The binder, a nanobody, covered a patch of loops and adjoining helix on a bacterial thioredoxin family protein. This surface combined exposed aromatic rings, a few charged side chains and backbone groups available for hydrogen bonding.

Target sequence: MKEVKLFMFDGCPHCRRAQELIDAILAEHPEYARVPLTVIDERLHPEVADQHDYYYVPTLFVGGEKLMEGAPSREAIEKVFARAVEA

Starting nanobody sequence: QVQLQESGGGLVQAGGSLRLSCAASGTDFSRYGMGWYRQAPGKQREWVAGITSLGRTKYADFVKGRFTISRDNAKNTVFLQMNSLKPEDTAVYYCNREDDYGPGGGGPWGKGTQVTVSS

Co-folded model of the target and the binder:
Amino acid sequence: MKEVKLFMFDGCPHCRRAQELIDAILAEHPEYARVPLTVIDERLHPEVADQHDYYYVPTLFVGGEKLMEGAPSREAIEKVFARAVEA
Amino acid sequence: QVQLQESGGGLVQAGGSLRLSCAASGTDFSRYGMGWYRQAPGKQREWVAGITSLGRTKYADFVKGRFTISRDNAKNTVFLQMNSLKPEDTAVYYCNREDDYGPGGGGPWGKGTQVTVSS
Repeated sequence: MKEVKLFMFDGCPHCRRAQELIDAILAEHPEYARVPLTVIDERLHPEVADQHDYYYVPTLFVGGEKLMEGAPSREAIEKVFARAVEA
Repeated sequence: QVQLQESGGGLVQAGGSLRLSCAASGTDFSRYGMGWYRQAPGKQREWVAGITSLGRTKYADFVKGRFTISRDNAKNTVFLQMNSLKPEDTAVYYCNREDDYGPGGGGPWGKGTQVTVSS
């Protein structure tokens, strides 16, 4: 299984919605709870953000693959966690 | 209130270059992204390029490496370097505020700067 990284910044409206959706999805799918999830504030850790190729926040990576960028959807986030457990 | 002043347009032959500037007045310029847009007669305004508050850049597909967006936060200014210009680049160019979490372009809009590329 692969790590999920969420890039965001504090106060970002779409980032808050993405985190709410993640919380809901993890509550409904206990099998996703073992997925390593790292939340990175791009304004506090620009050096980590600069190592990843993206434009908008929120952005979700599985390993090195970007799977969601920008306005979040439940379907997109479910696909992220499904991909992460696939390994 | 943010006010935007575009400049640097003009008449240029195909293959030529121009550098557009957009001076923004406001205390929070460094906290938001900026974008360049263009509108040709009879067409909808279309996004050209964007730069986030942290300096990440993105370009419309038609740019194909010909334009470079940059910013100078000390001068509250965003730039568009346009090279290898084509007649289809003829338009009024506008800058506008963008968000790092999604498209902006809601205005207010300045007067823009005319770019005319002759064949």

Residues are numbered sequentially along each chain, without an antibody numbering scheme. Nothing was measured in a laboratory: every structure and every outcome came from computational prediction. Each step made substitutions in the reference, the best binder so far, and was compared with it.

## Step 1: Position 58

Glycine was put in place of Lys58, a CDR2 residue that lay against target Tyr55. Predicted binding was much weaker, and the starting design remained the reference. No reliable complex emerged. Lysine's long hydrocarbon stem can cover an aromatic ring, and glycine probably left that ring exposed while loosening the backbone.

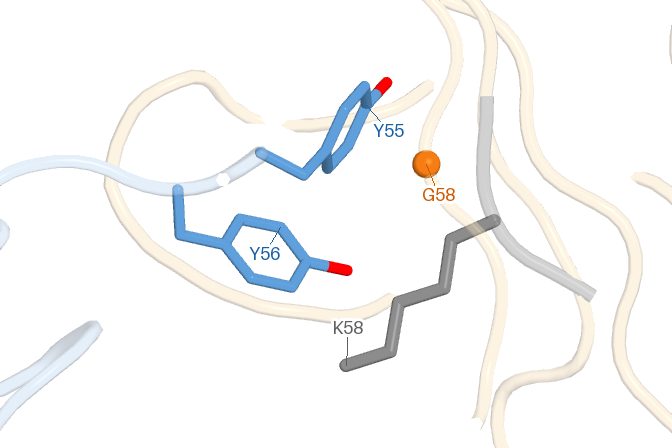
Glycine in place of Lys58 near target Tyr55 and Tyr56, with the old side chain gray, the new orange and target residues blue, as in all close-ups. The close-ups each come from a single predicted structure, whose polar contacts are dashed; only those that persist from model to model count as bonds in the text.

## Step 2: Position 101

Aspartate took the place of Tyr101 in CDR3, which packed against target Phe9, Cys12, Pro13, His14 and Val57 and made a backbone hydrogen bond with His14. The substitution was predicted to be damaging and was dropped. The variant could not be placed with confidence; a small, charged group presumably suited this largely nonpolar patch poorly.

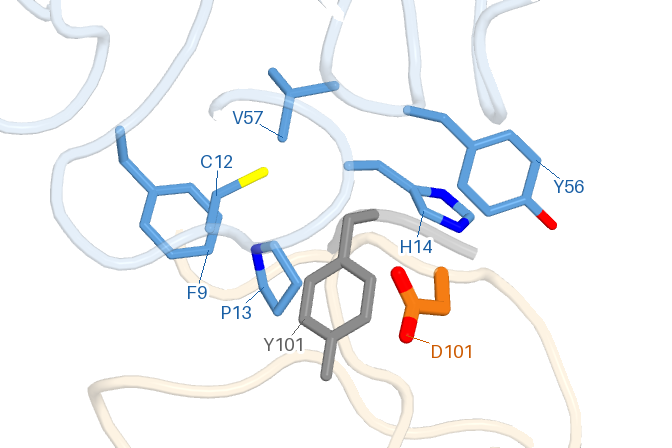
Aspartate in place of Tyr101, with target Phe9, Cys12, Pro13, His14 and Val57.

## Step 3: Position 52

Valine replaced Thr52, another CDR2 neighbor of target Tyr55. This was predicted to stabilize the complex, and the variant became the reference. Valine kept the same contact. It has nearly threonine's shape, with a methyl for the hydroxyl, so the gain likely came from offering the ring a more hydrophobic partner.

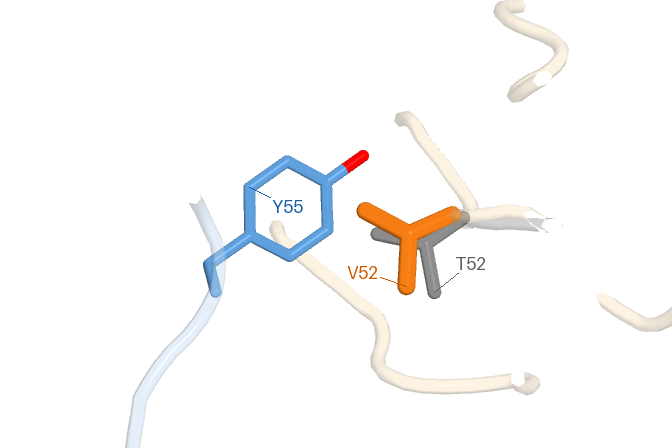
Valine in place of Thr52, beside target Tyr55.

## Step 4: Positions 50, 51 and 103

This step combined lysine in place of Gly50, leucine in place of Ile51 and leucine in place of Pro103. The first two positions, in CDR2, made backbone hydrogen bonds to target Tyr55, while the CDR3 proline grazed target Tyr56. Predicted binding fell sharply, and the set was discarded. The binding arrangement became uncertain, and no single substitution could be blamed.

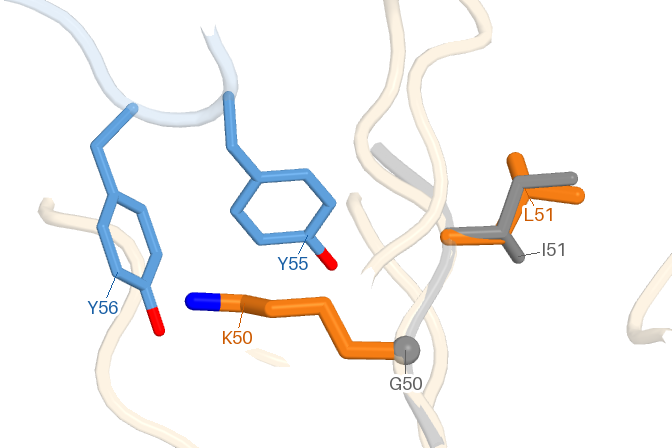
Lysine in place of Gly50 and leucine in place of Ile51, overlaid on the earlier pose near target Tyr55 and Tyr56.

## Step 5: Position 52

Tyrosine was tried in place of Val52, which rested on target Tyr55. The prediction was for a strongly destabilized complex, so valine stayed. No dependable pose was found, suggesting that a space suited to threonine or valine could not hold an aromatic ring.

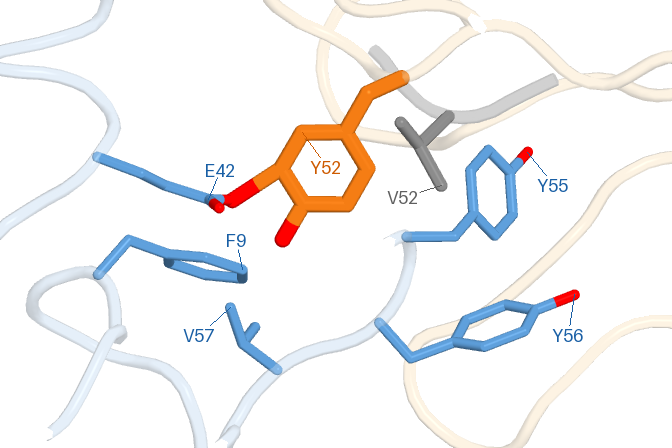
Tyrosine in place of Val52, with target Glu42, Tyr55 and Tyr56.

## Step 6: Position 101

Tryptophan was introduced in place of Tyr101, whose ring met target Phe9, Cys12, Pro13, His14 and Val57. Predicted binding was stronger, and this design became the reference. Tryptophan touched the same residues except Val57. Its broader ring system may have covered the patch more effectively, despite reaching no new partner.

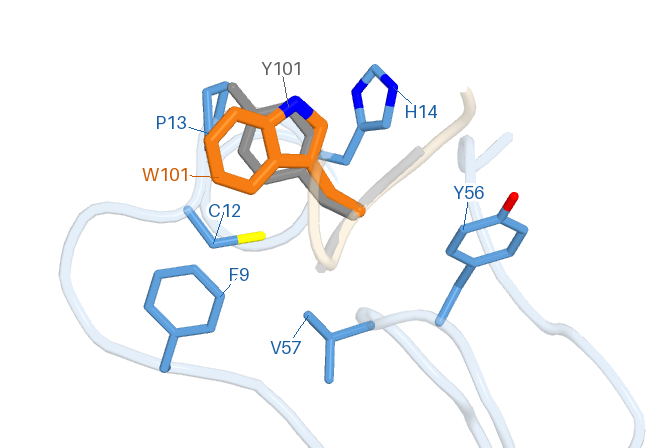
Tryptophan in place of Tyr101, with target Phe9, Cys12, Pro13, His14 and Val57.

## Step 7: Position 101

Serine then replaced Trp101, which covered target Phe9, Cys12, Pro13 and His14. It was predicted to be severely damaging, and tryptophan was retained. Serine packed only against target His14 and hydrogen-bonded to the backbone of target Val57, while binder Asp100 lost a salt bridge to target Arg43. The new hydrogen bond apparently could not repay these losses.

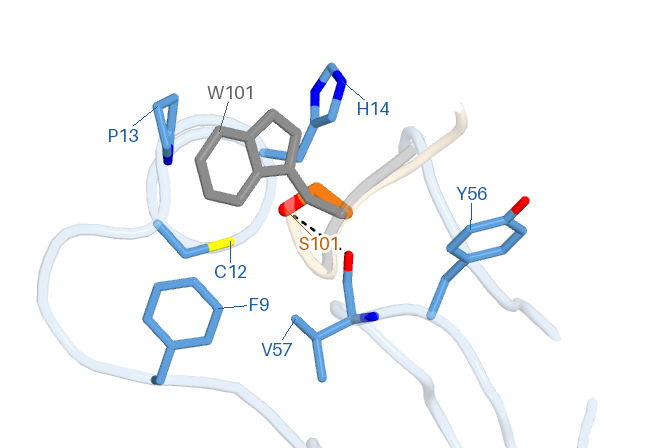
Serine in place of Trp101, with target Phe9, Cys12, Pro13, His14 and Val57.

## Step 8: Position 54

Tyrosine took the place of Leu54, a CDR2 residue lying against target Glu42 and Arg43. Much weaker binding was predicted, and leucine stayed. The variant lacked a trustworthy pose. Leucine can nestle against the hydrocarbon portions of charged side chains, where a long, rigid ring may not have fitted.

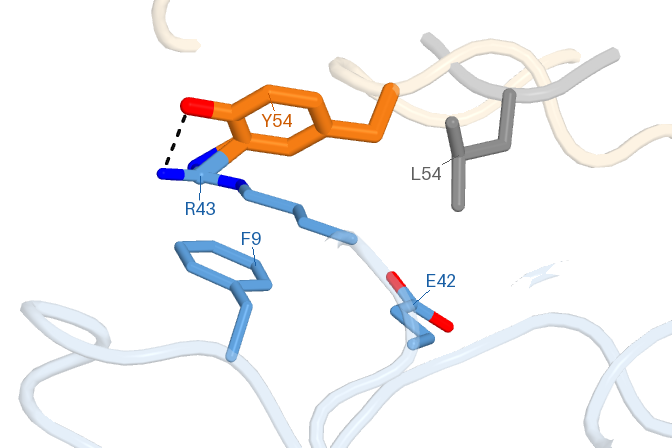
Tyrosine in place of Leu54, near target Phe9, Glu42 and Arg43.

## Step 9: Positions 31, 101 and 102

Tryptophan replaced Arg31, phenylalanine replaced Trp101 and methionine replaced Gly102. Arg31, in CDR1, made a backbone hydrogen bond with the like-charged target Arg43; Trp101 covered the patch around target Pro13; Gly102, in CDR3, brushed target Tyr56. Together they were predicted to destabilize the complex greatly and were rejected.

Trp31 only skimmed target Arg43, and Met102 only skimmed target His14 and Tyr56. Phe101 lost target Phe9, although it reached Val57 and made a backbone hydrogen bond with His14. Reduced aromatic coverage may have contributed, but the three effects could not be separated.

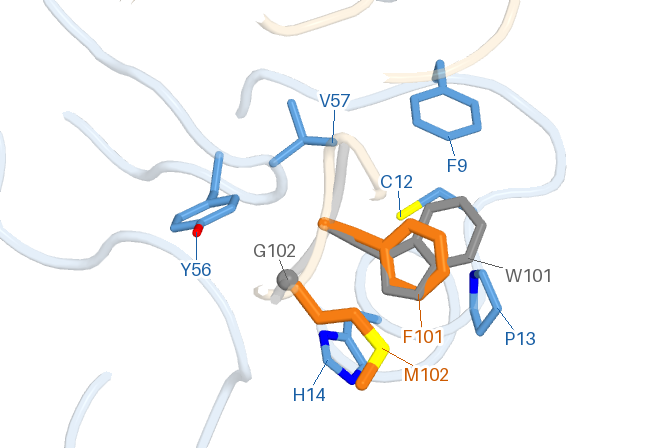
Phenylalanine in place of Trp101 and methionine in place of Gly102, with target Phe9, Pro13, His14 and Tyr56.

## Step 10: Position 102

Glutamate was put in place of Gly102, which had only a glancing contact with target Tyr56. It was predicted to be tolerated, with essentially no change, and the reference kept glycine. Glutamate formed a hydrogen bond with target His14, perhaps offset by the cost of ordering a flexible side chain and shedding its water.

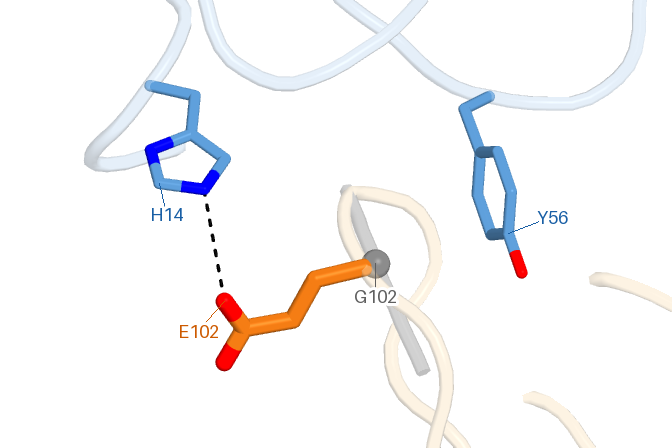
Glutamate in place of Gly102, with target His14 and Tyr56.

## Step 11: Position 54

Isoleucine replaced Leu54, the residue packed against target Glu42 and Arg43. Predicted binding was weaker, so leucine remained. Isoleucine kept the Glu42 contact but lost Arg43. It matches leucine in size yet branches closer to the backbone, which suggested that shape mattered here.

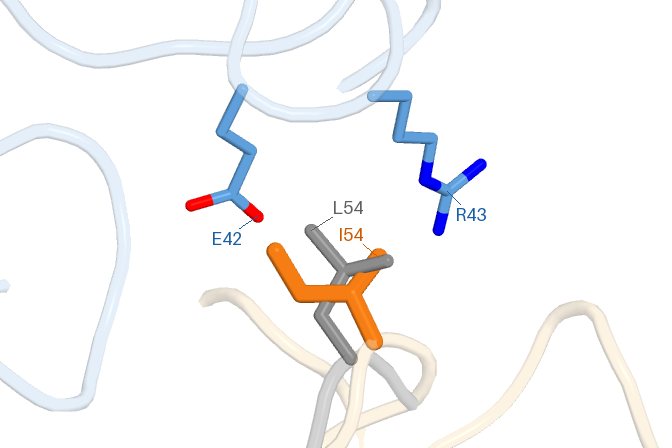
Isoleucine in place of Leu54, beside target Glu42 and Arg43.

## Step 12: Position 50

Leucine was tried in place of Gly50, whose backbone hydrogen-bonded to target Tyr55. This was predicted to be highly damaging and was not kept. No convincing complex was obtained, possibly because the close approach of Tyr55 left little room for a side chain.

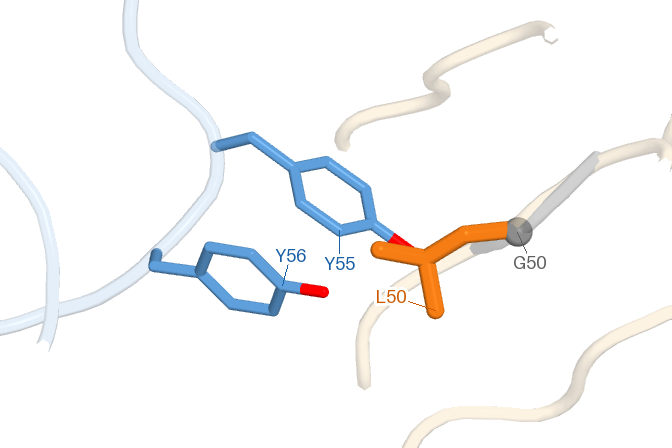
Leucine in place of Gly50, overlaid on the earlier pose near target Tyr55 and Tyr56.

## Step 13: Position 50

Arginine was next put in place of Gly50, at the same backbone contact with target Tyr55. Predicted binding was far weaker, and glycine stayed. Arginine packed against Tyr55, and a backbone hydrogen bond to that residue appeared at binder Val52 instead. This rearrangement, along with the leucine and lysine variants, was consistent with bulk at position 50 disturbing the fit.

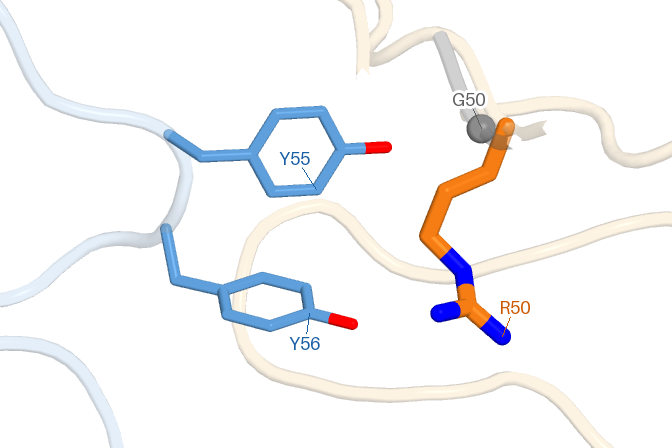
Arginine in place of Gly50, near target Tyr55 and Tyr56.

## Step 14: Positions 57, 99 and 102

Alanine replaced Thr57 in CDR2, while tyrosine replaced Asp99 and glutamate replaced Gly102 in CDR3. The threonine had lightly touched target Tyr55, and the other two target Tyr56. The combination was predicted to be advantageous and became the reference.

Ala57 and Tyr99 remained marginal contacts, and Glu102 again hydrogen-bonded to target His14. Since glutamate alone had been neutral, the gain probably involved one or both of its companions, but the contacts did not explain it.

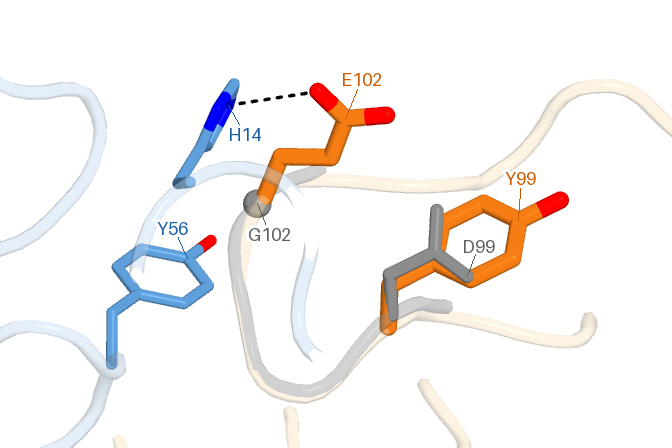
Glutamate in place of Gly102 and tyrosine in place of Asp99, with target His14 and Tyr56.

## Step 15: Positions 56, 98 and 102

Valine took the place of Arg56, and leucines replaced Glu98 and Glu102. Arg56, in CDR2, formed a salt bridge with target Glu42, packed against target Tyr54 and Tyr55, and hydrogen-bonded to both. In CDR3, Glu98 grazed target Tyr55 and Glu102 bonded to target His14.

The complex was predicted to be greatly destabilized, and the reference stood. The variant had no reliable placement. Losing the arginine's network was a plausible cause, though it was not tested alone.

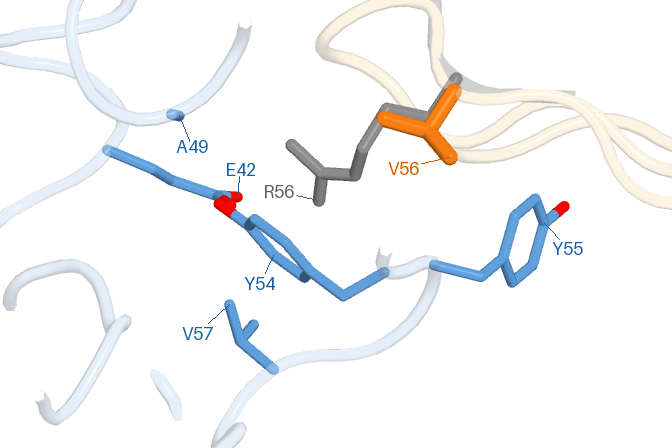
Valine in place of Arg56, overlaid on the earlier pose near target Glu42, Tyr54 and Tyr55.

## Step 16: Position 103

Arginine replaced Pro103, which by now packed against target Tyr56. Weaker binding was predicted, and proline was kept. Arg103 traded that packing for a backbone hydrogen bond with Tyr56, and binder Asp100 gained contact with target Phe9. Proline's rigid ring may have been more useful, both facing the tyrosine and shaping CDR3.

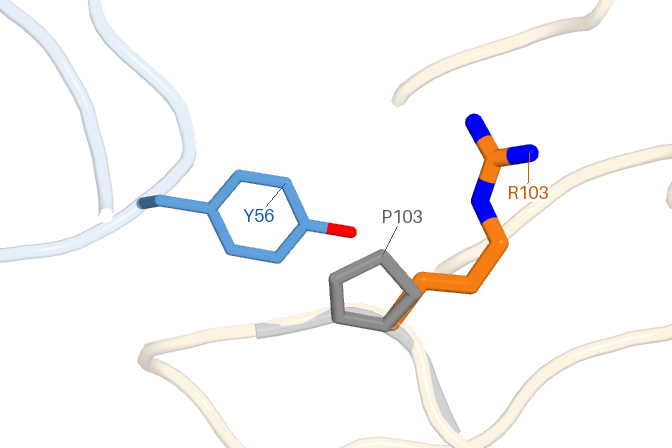
Arginine in place of Pro103, beside target Tyr56.

## Step 17: Positions 31, 52 and 103

Leucine replaced Arg31, tyrosine replaced Val52 and alanine replaced Pro103. The arginine sat near the positive charge of target Arg43, while the valine and proline packed against target Tyr55 and Tyr56, respectively. Predicted binding dropped steeply, and the set was rejected. No confident arrangement was found. Tyr52 had been very damaging alone and might have sufficed, leaving the other two effects unknown.

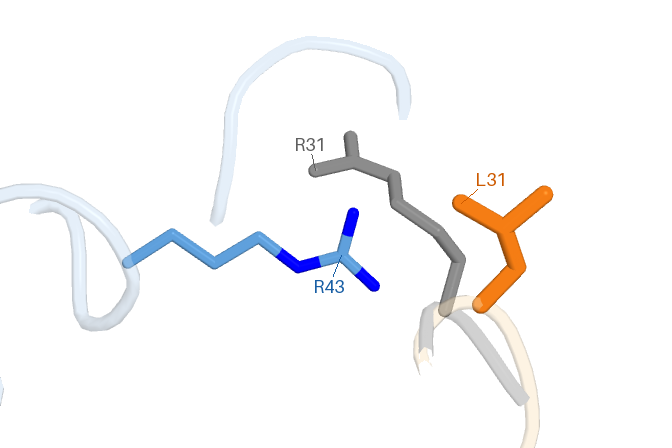
Leucine in place of Arg31, overlaid on the earlier pose near target Arg43.

## The resulting design

The best design was the reference from step 14, carrying Val52, Ala57, Tyr99, Trp101 and Glu102. Its interface was confidently modelled, and its predicted binding was much stronger than at the start.

Final nanobody sequence: QVQLQESGGGLVQAGGSLRLSCAASGTDFSRYGMGWYRQAPGKQREWVAGIVSLGRAKYADFVKGRFTISRDNAKNTVFLQMNSLKPEDTAVYYCNREYDWEPGGGGPWGKGTQVTVSS

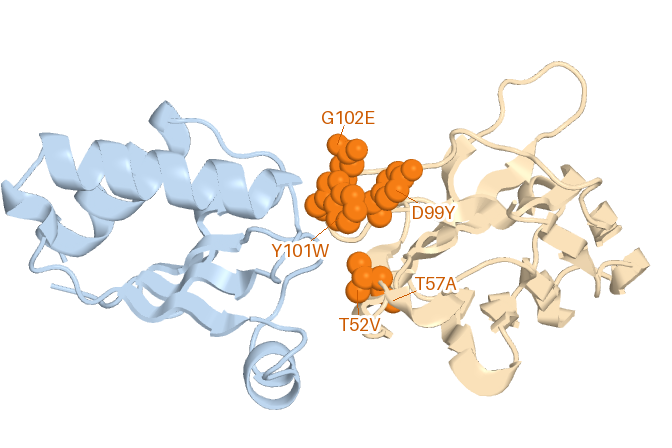
The whole final complex, with the target pale blue, the binder pale orange and side chains that differ from the start as orange spheres.

The predictions favored a close CDR2 fit around target Tyr55: glycine at binder position 50, backbone hydrogen bonds from positions 50 and 51, a compact hydrophobic valine at 52 and lysine's long stem at 58. Binder Leu54 suited the surface at target Glu42, and Arg56 tied that glutamate to target Tyr54 and Tyr55.

In CDR3, they favored a large aromatic, tryptophan above all, at binder position 101 against target Phe9, Cys12, Pro13, His14 and Val57, with Pro103 against target Tyr56. Binder Asp100, never varied, paired with target Arg43 and the backbone of target Val57, while glutamate at 102 appeared optional. The predictions argued against bulk at 50, tyrosine at 52 or 54, isoleucine at 54, glycine at 58, arginine at 103 and small polar residues at 101.